A binder for this site on propionate CoA-transferase from Desulfobotulus faces a mixed chemical problem. The surface is mostly helical, and its aromatic rings lie among acidic and basic side chains, so covering the nonpolar parts means also finding partners, or leaving water, for the charges beside them.

Target sequence: MTNPAEEKKLEKRFSYDPEKNRFYVNFENYSIDSERDIHRIEFLVAEQLSHLDKRVDAIVNYENFNIKQDLMQNYTNMVNRLMEHFYAGVTRYTTSASLREELGKSLQQQQVKPNFYSSNEDAERALQP

Starting sequence of the 73-residue minibinder: NNLEGYSEAEKELIKLFDEYNKKIEEVDEDNGGDEEIKQEYFDEFIPKLIPFLPKLTWRRILKLRREWKKMKQ

A model of the two together, with the target as the first chain:
């Protein structure tokens, strides 16, 4: 969780496509177990995007994603900060209807539109003008 | 370089950067640059930055960190 090998794996979950101005976040099979995970995510995103003069469109893959209930508000607070600093549009996807409902509610409580879809294709289509 | 021209919040951040950098230098000198120990200090460092976000942006915080790191080299 806190060692360099785990951080290295987390860094691989982020990629930026400058041609599409698209930031991909791959949380497939990822678990948030502590505030440390939330802090690392926020810092890594900021570190990768802080050199850009512009906001990016983001797509977040939540397939088989898990987060402890008591961390949900801290996580969606952090998502709100990323929206304020770095994201223009954001879509999210998972095939899990229950996760879309639970995480979507938490996002709405933070005044963030969920923009949650059941597939990557729908999430990508929703970002395209 | 000196702290002339930095806001109070920026001066506090610079102190945090220096504290963190000193810990990392100690790991290099005393522990052979052990990445696991460095990660622990990094995990301690990140949450200290979060309270500054009402006053500063991530872009400003990280730009300041890069500028200060460059000046110390």

All structures here were predicted, and every change in binding was a computational model's assessment of them, not a measurement. Each variant carried one mutation and was compared with the parent sequence, meaning the best design up to that point.

The first mutation was Thr57 to Tyr, in a binder loop where the threonine only grazed target His85. Predicted recognition of the target was far poorer. The tyrosine lay against target His85 and Phe86 and hydrogen-bonded to Glu42, but among other shifts, binder Gln39 left target Arg40 and binder Arg66 lost its hydrogen bond to target Ser50. The bulky ring may have disturbed the surrounding fit, although the contacts did not clearly explain so large a loss.

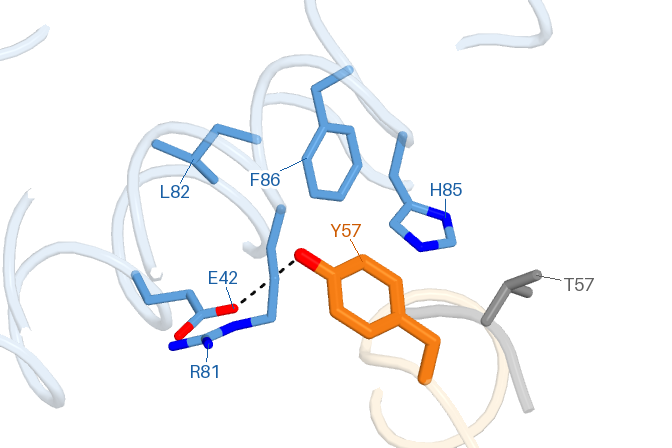
Binder Thr57 to Tyr, with the old side chain in gray, the new one in orange, and target Glu42, Arg81, Leu82, His85 and Phe86 in blue. Throughout, dashed lines are the polar contacts of just the one model drawn; only those that persist from model to model count as bonds in the text.

Leu62 to Ser, in the binder's third helix, replaced a side chain that rested on target Phe43, Ala46, Glu47 and Ser50. The modelled bond with the target was far weaker than in the parent sequence. The variant could not be placed reliably on the target, probably because a small polar serine left this patch uncovered.

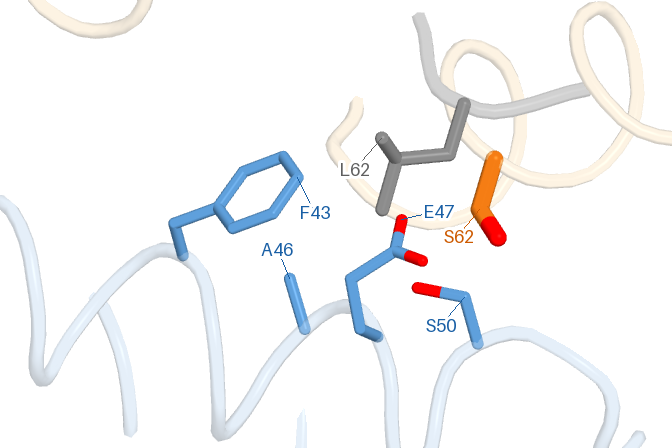
Binder Leu62 to Ser, beside target Phe43, Ala46, Glu47 and Ser50.

In the binder's second helix, Leu49 to Gly removed a side chain that leaned on target Phe43. The computed grip on the target loosened greatly, and no trustworthy arrangement of the complex emerged. Glycine offers an aromatic ring almost no nonpolar surface and also makes a helix more flexible, so either effect could have contributed.

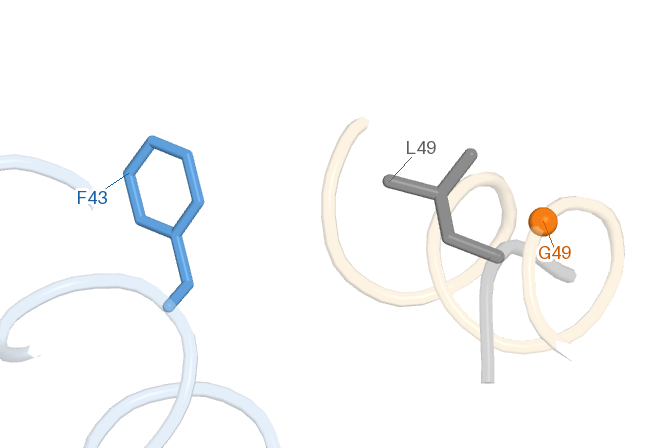
Binder Leu49 to Gly, beside target Phe43.

Ile50 to Val shortened the next binder residue, which only brushed target Glu42. This mutation was expected to lower affinity. The valine settled against target His39, and binder Arg59 gained a hydrogen bond to the backbone of target Ser50, while binder Gln39 parted from target Arg40. Trimming one carbon may have shifted how the helix sat.

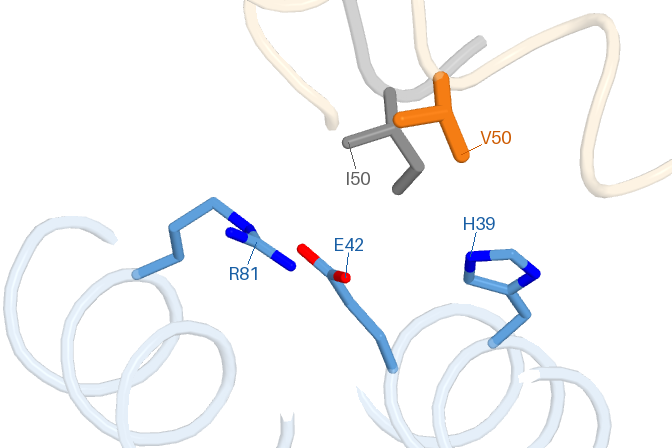
Binder Ile50 to Val, near target His39, Glu42 and Arg81.

Leu62 to Pro changed the binder leucine that covered target Phe43, Ala46, Glu47 and Ser50. In this variant, predicted recognition was far poorer, with no dependable binding geometry. Proline lacks the backbone hydrogen that a helix uses for its internal bonds, so it probably distorted the third helix as well as removing the leucine's packing.

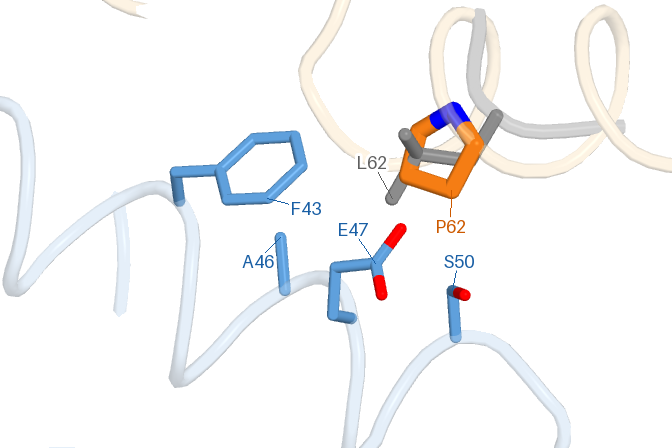
Binder Leu62 to Pro, with target Phe43, Ala46, Glu47 and Ser50.

Phe42 to Lys, in the binder's second helix, exchanged a ring that lay against target Phe43 for a positively charged chain. The modelled bond with the target was stronger, and this variant became the parent sequence. The lysine still touched target Phe43 and added a salt bridge to Glu7. Its hydrocarbon stem apparently stood in for the ring while its tip paired with the acid. That seemed to outweigh the loss of contacts from binder Gln39 to target Arg40 and from binder Arg66 to target Ser50 and His51.

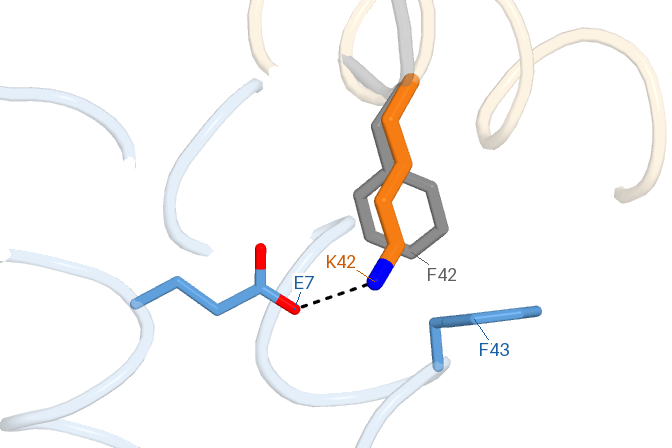
Binder Phe42 to Lys, with target Glu7 and Phe43.

Pro51 to Gly altered a position in the binder's second helix that had no lasting contact with the target. The predicted grip tightened, and the mutation joined Lys42 in the parent sequence. Glycine made no lasting contact either, but binder Glu36 now reached target Thr2 and the backbone of Asn3, and binder Ile50 met target Glu42, while binder Leu62 slipped off target Phe43. The benefit was presumably indirect, with removal of a rigid proline letting the helix settle differently.

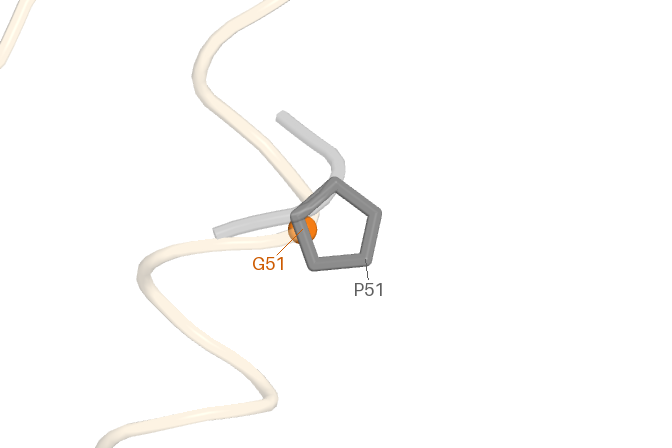
Binder Pro51 to Gly, with no target residue close enough to be drawn.

Gln39 to Asn shortened a second-helix side chain that by now lay along target Asn3, Pro4 and Glu7 and hydrogen-bonded to that glutamate. The mutation was expected to lower affinity. Asparagine kept the hydrogen bond but packed against target Thr2 instead, and binder Glu36 lost its hold on target Thr2 and Asn3. The amide alone seemed insufficient without glutamine's reach.

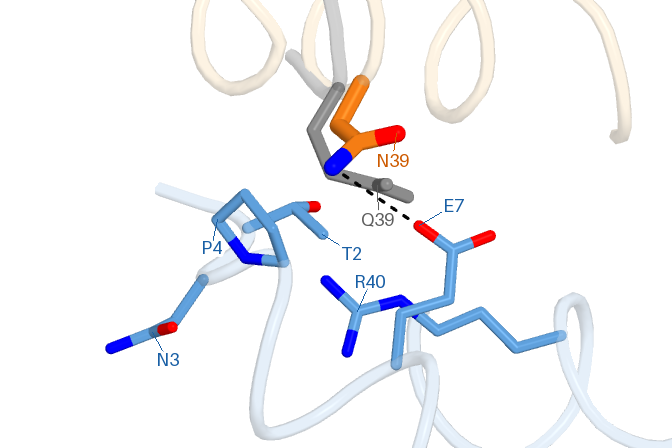
Binder Gln39 to Asn, near target Thr2, Asn3, Pro4, Glu7 and Arg40.

Arg59 to Tyr, in the binder's third helix, replaced a residue that touched target Ser50 and Phe86 and hydrogen-bonded to the backbone of Leu52, Lys54 and His85. Predicted recognition was essentially intact, and the parent sequence kept its arginine. Tyrosine lay against target Ser50, His85 and Phe86 and retained the bond to the His85 backbone, while binder Trp58 gained a backbone hydrogen bond with that histidine. These gains may have offset the polar contacts given up.

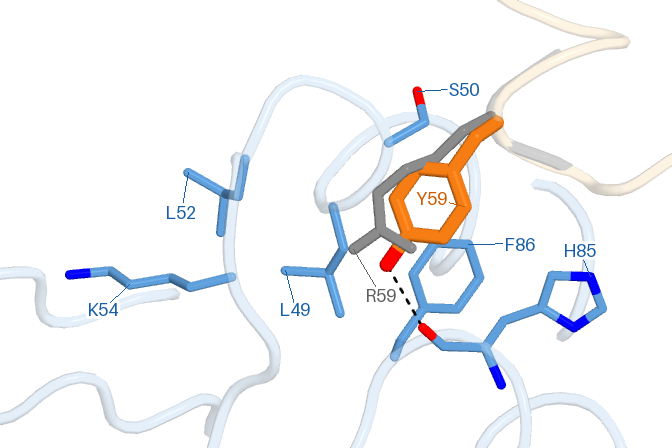
Binder Arg59 to Tyr, among target Leu49, Ser50, Leu52, Lys54, His85 and Phe86.

Leu62 to Phe enlarged the binder side chain that now rested on target Ala46, Glu47 and Ser50. The computed bond was about as strong as in the parent sequence, so leucine stayed. The ring held those contacts and reached target Phe43, although binder Glu36 let go of target Thr2 and Asn3. Taken with serine and proline, this suggested a need for helix-compatible hydrophobic bulk, with some freedom of shape.

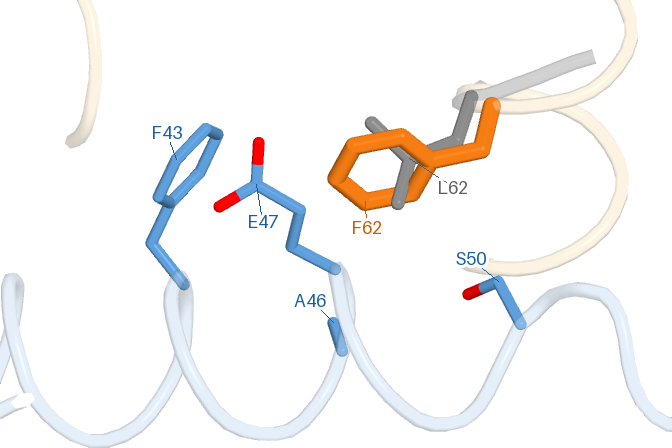
Binder Leu62 to Phe, beside target Phe43, Ala46, Glu47 and Ser50.

Trp58 to His, in the binder's third helix, changed a residue that hydrogen-bonded to target Glu42 and spread across Glu42, Phe43, Ala46, His85 and Phe86. The modelled grip loosened sharply. Histidine preserved the hydrogen bond and all of that packing except with His85, while elsewhere binder Glu36 lost target Thr2 and Asn3, and binder Gln39 lost its hydrogen bond to target Glu7. A smaller, more polar ring probably buried less nonpolar surface, even among similar neighbours.

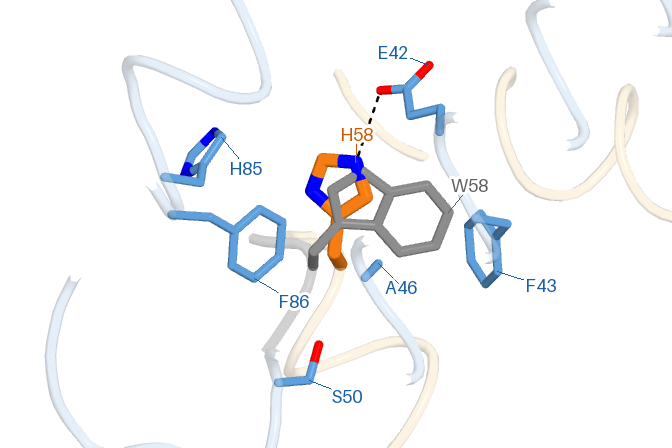
Binder Trp58 to His, with target Glu42, Phe43, Ala46, Ser50, His85 and Phe86.

Trp58 to Tyr put a different aromatic residue where the binder's tryptophan spanned the target helices bearing Glu42 and Phe86. It was expected to lower affinity greatly. Tyrosine also hydrogen-bonded to target Glu42 but missed Phe43, and binder Glu36 again lost target Thr2 and Asn3. The size and shape of tryptophan's fused rings thus appeared to matter beyond the hydrogen bond.

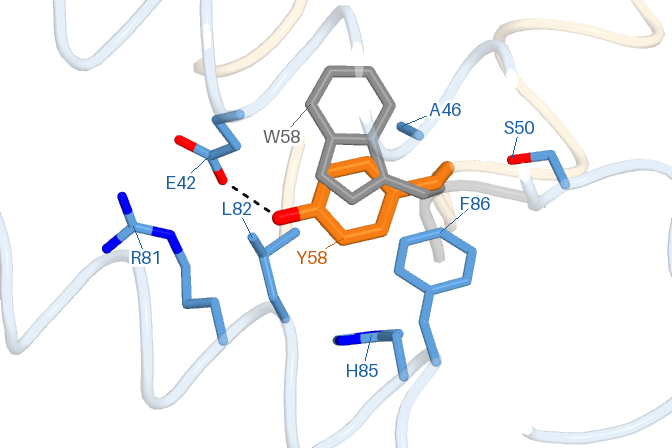
Binder Trp58 to Tyr, with target residues including Glu42, Ala46, His85 and Phe86.

Pro47 to Ala replaced a proline in the binder's second helix that sat against target His39. Predicted recognition was about the same, and the proline was retained. Alanine only skimmed His39, and a few contacts elsewhere with target Asn3 and Glu47 lapsed. Its greater tendency to form a helix may have compensated.

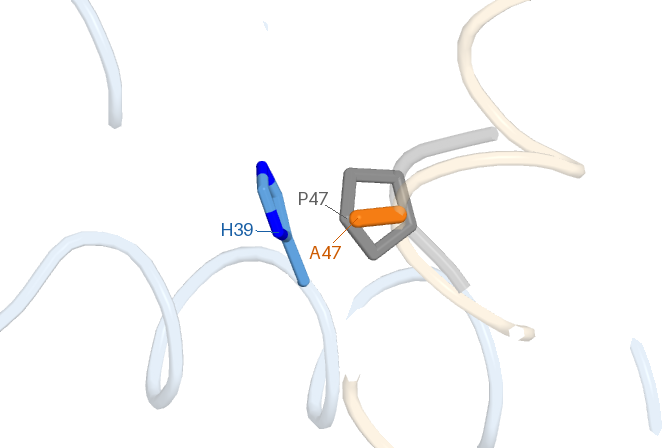
Binder Pro47 to Ala, beside target His39.

Leu49 to Gly was then made in the parent sequence carrying Lys42 and Gly51, where the leucine still lay on target Phe43. The computed bond with the target was far weaker, and again no reliable complex was predicted. The two adopted mutations evidently could not substitute for what this leucine supplied.

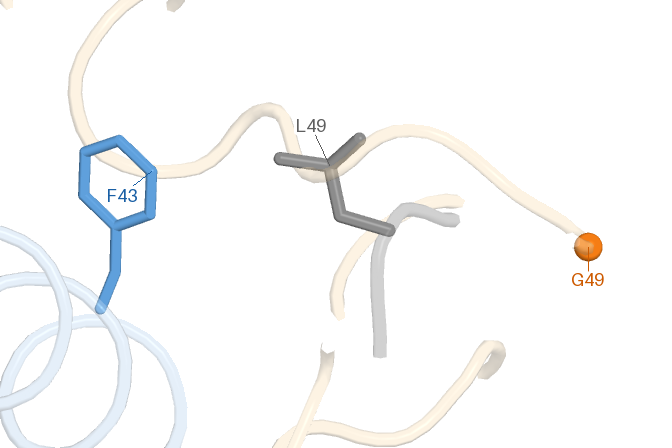
Binder Leu49 to Gly, superimposed on the earlier design's pose, beside target Phe43.

Trp58 to Val put a short, branched side chain in place of the binder rings that covered target Glu42, Phe43, Ala46, His85 and Phe86. The predicted grip loosened severely, leaving the binder's position uncertain. Valine is hydrophobic, but its side chain cannot donate a hydrogen bond and was probably much too small to span this patch.

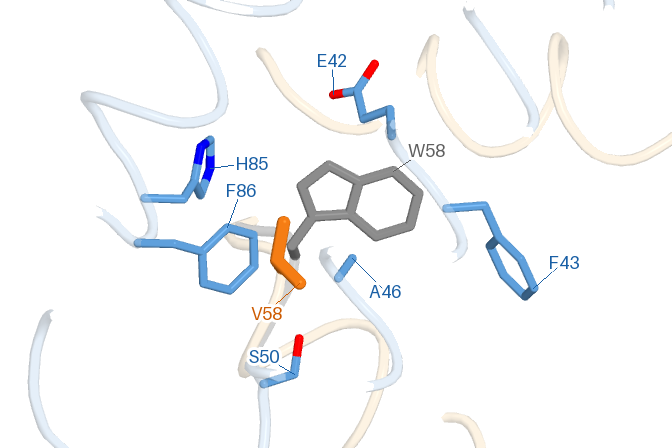
Binder Trp58 to Val, superimposed on the earlier design's pose, with target Glu42, Phe43, Ala46, Ser50, His85 and Phe86.

Gln39 to Trp replaced the binder glutamine that touched target Asn3 and Pro4 and hydrogen-bonded to Glu7. The mutation was expected to lower affinity. Tryptophan rested on target Pro4 and Glu7 without the hydrogen bond, binder Lys42 lost its salt bridge to that glutamate, and binder Glu36 left target Thr2 and Asn3. The large ring probably disrupted a polar network that glutamine fitted.

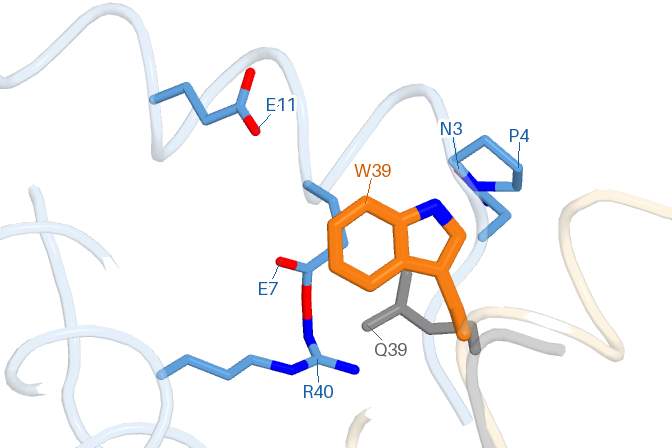
Binder Gln39 to Trp, near target Asn3, Pro4, Glu7, Glu11 and Arg40.

The best design overall combined Phe42 to Lys with Pro51 to Gly. Its interface was modelled with confidence, and its predicted binding was far better than that of the starting sequence.

Final sequence: NNLEGYSEAEKELIKLFDEYNKKIEEVDEDNGGDEEIKQEYKDEFIPKLIGFLPKLTWRRILKLRREWKKMKQ

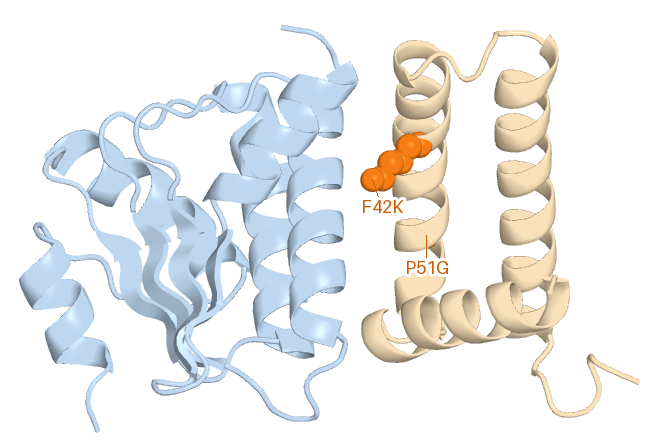
The final complex, with the target in pale blue, the binder in pale orange, and the changed binder residues Lys42 and Gly51 as orange spheres.

Overall, the predictions favored a binder that covered the nonpolar surface around target Phe43, Ala46 and Phe86. That meant tryptophan at binder position 58, which also hydrogen-bonded to target Glu42, together with leucine at 49 and leucine or phenylalanine at 62. Nearby, isoleucine was preferred to valine at binder position 50, whereas 59 accepted arginine or tyrosine and 47 accepted proline or alanine.

Around target Glu7, the predictions favored polar side chains with enough reach, namely lysine at binder position 42 for a salt bridge and glutamine at 39 for a hydrogen bond. Away from direct contact, they preferred glycine to proline at 51. The binder changes they disfavored were smaller residues at 58, glycine at 49, serine or proline at 62, tyrosine at 57, and asparagine or tryptophan at 39.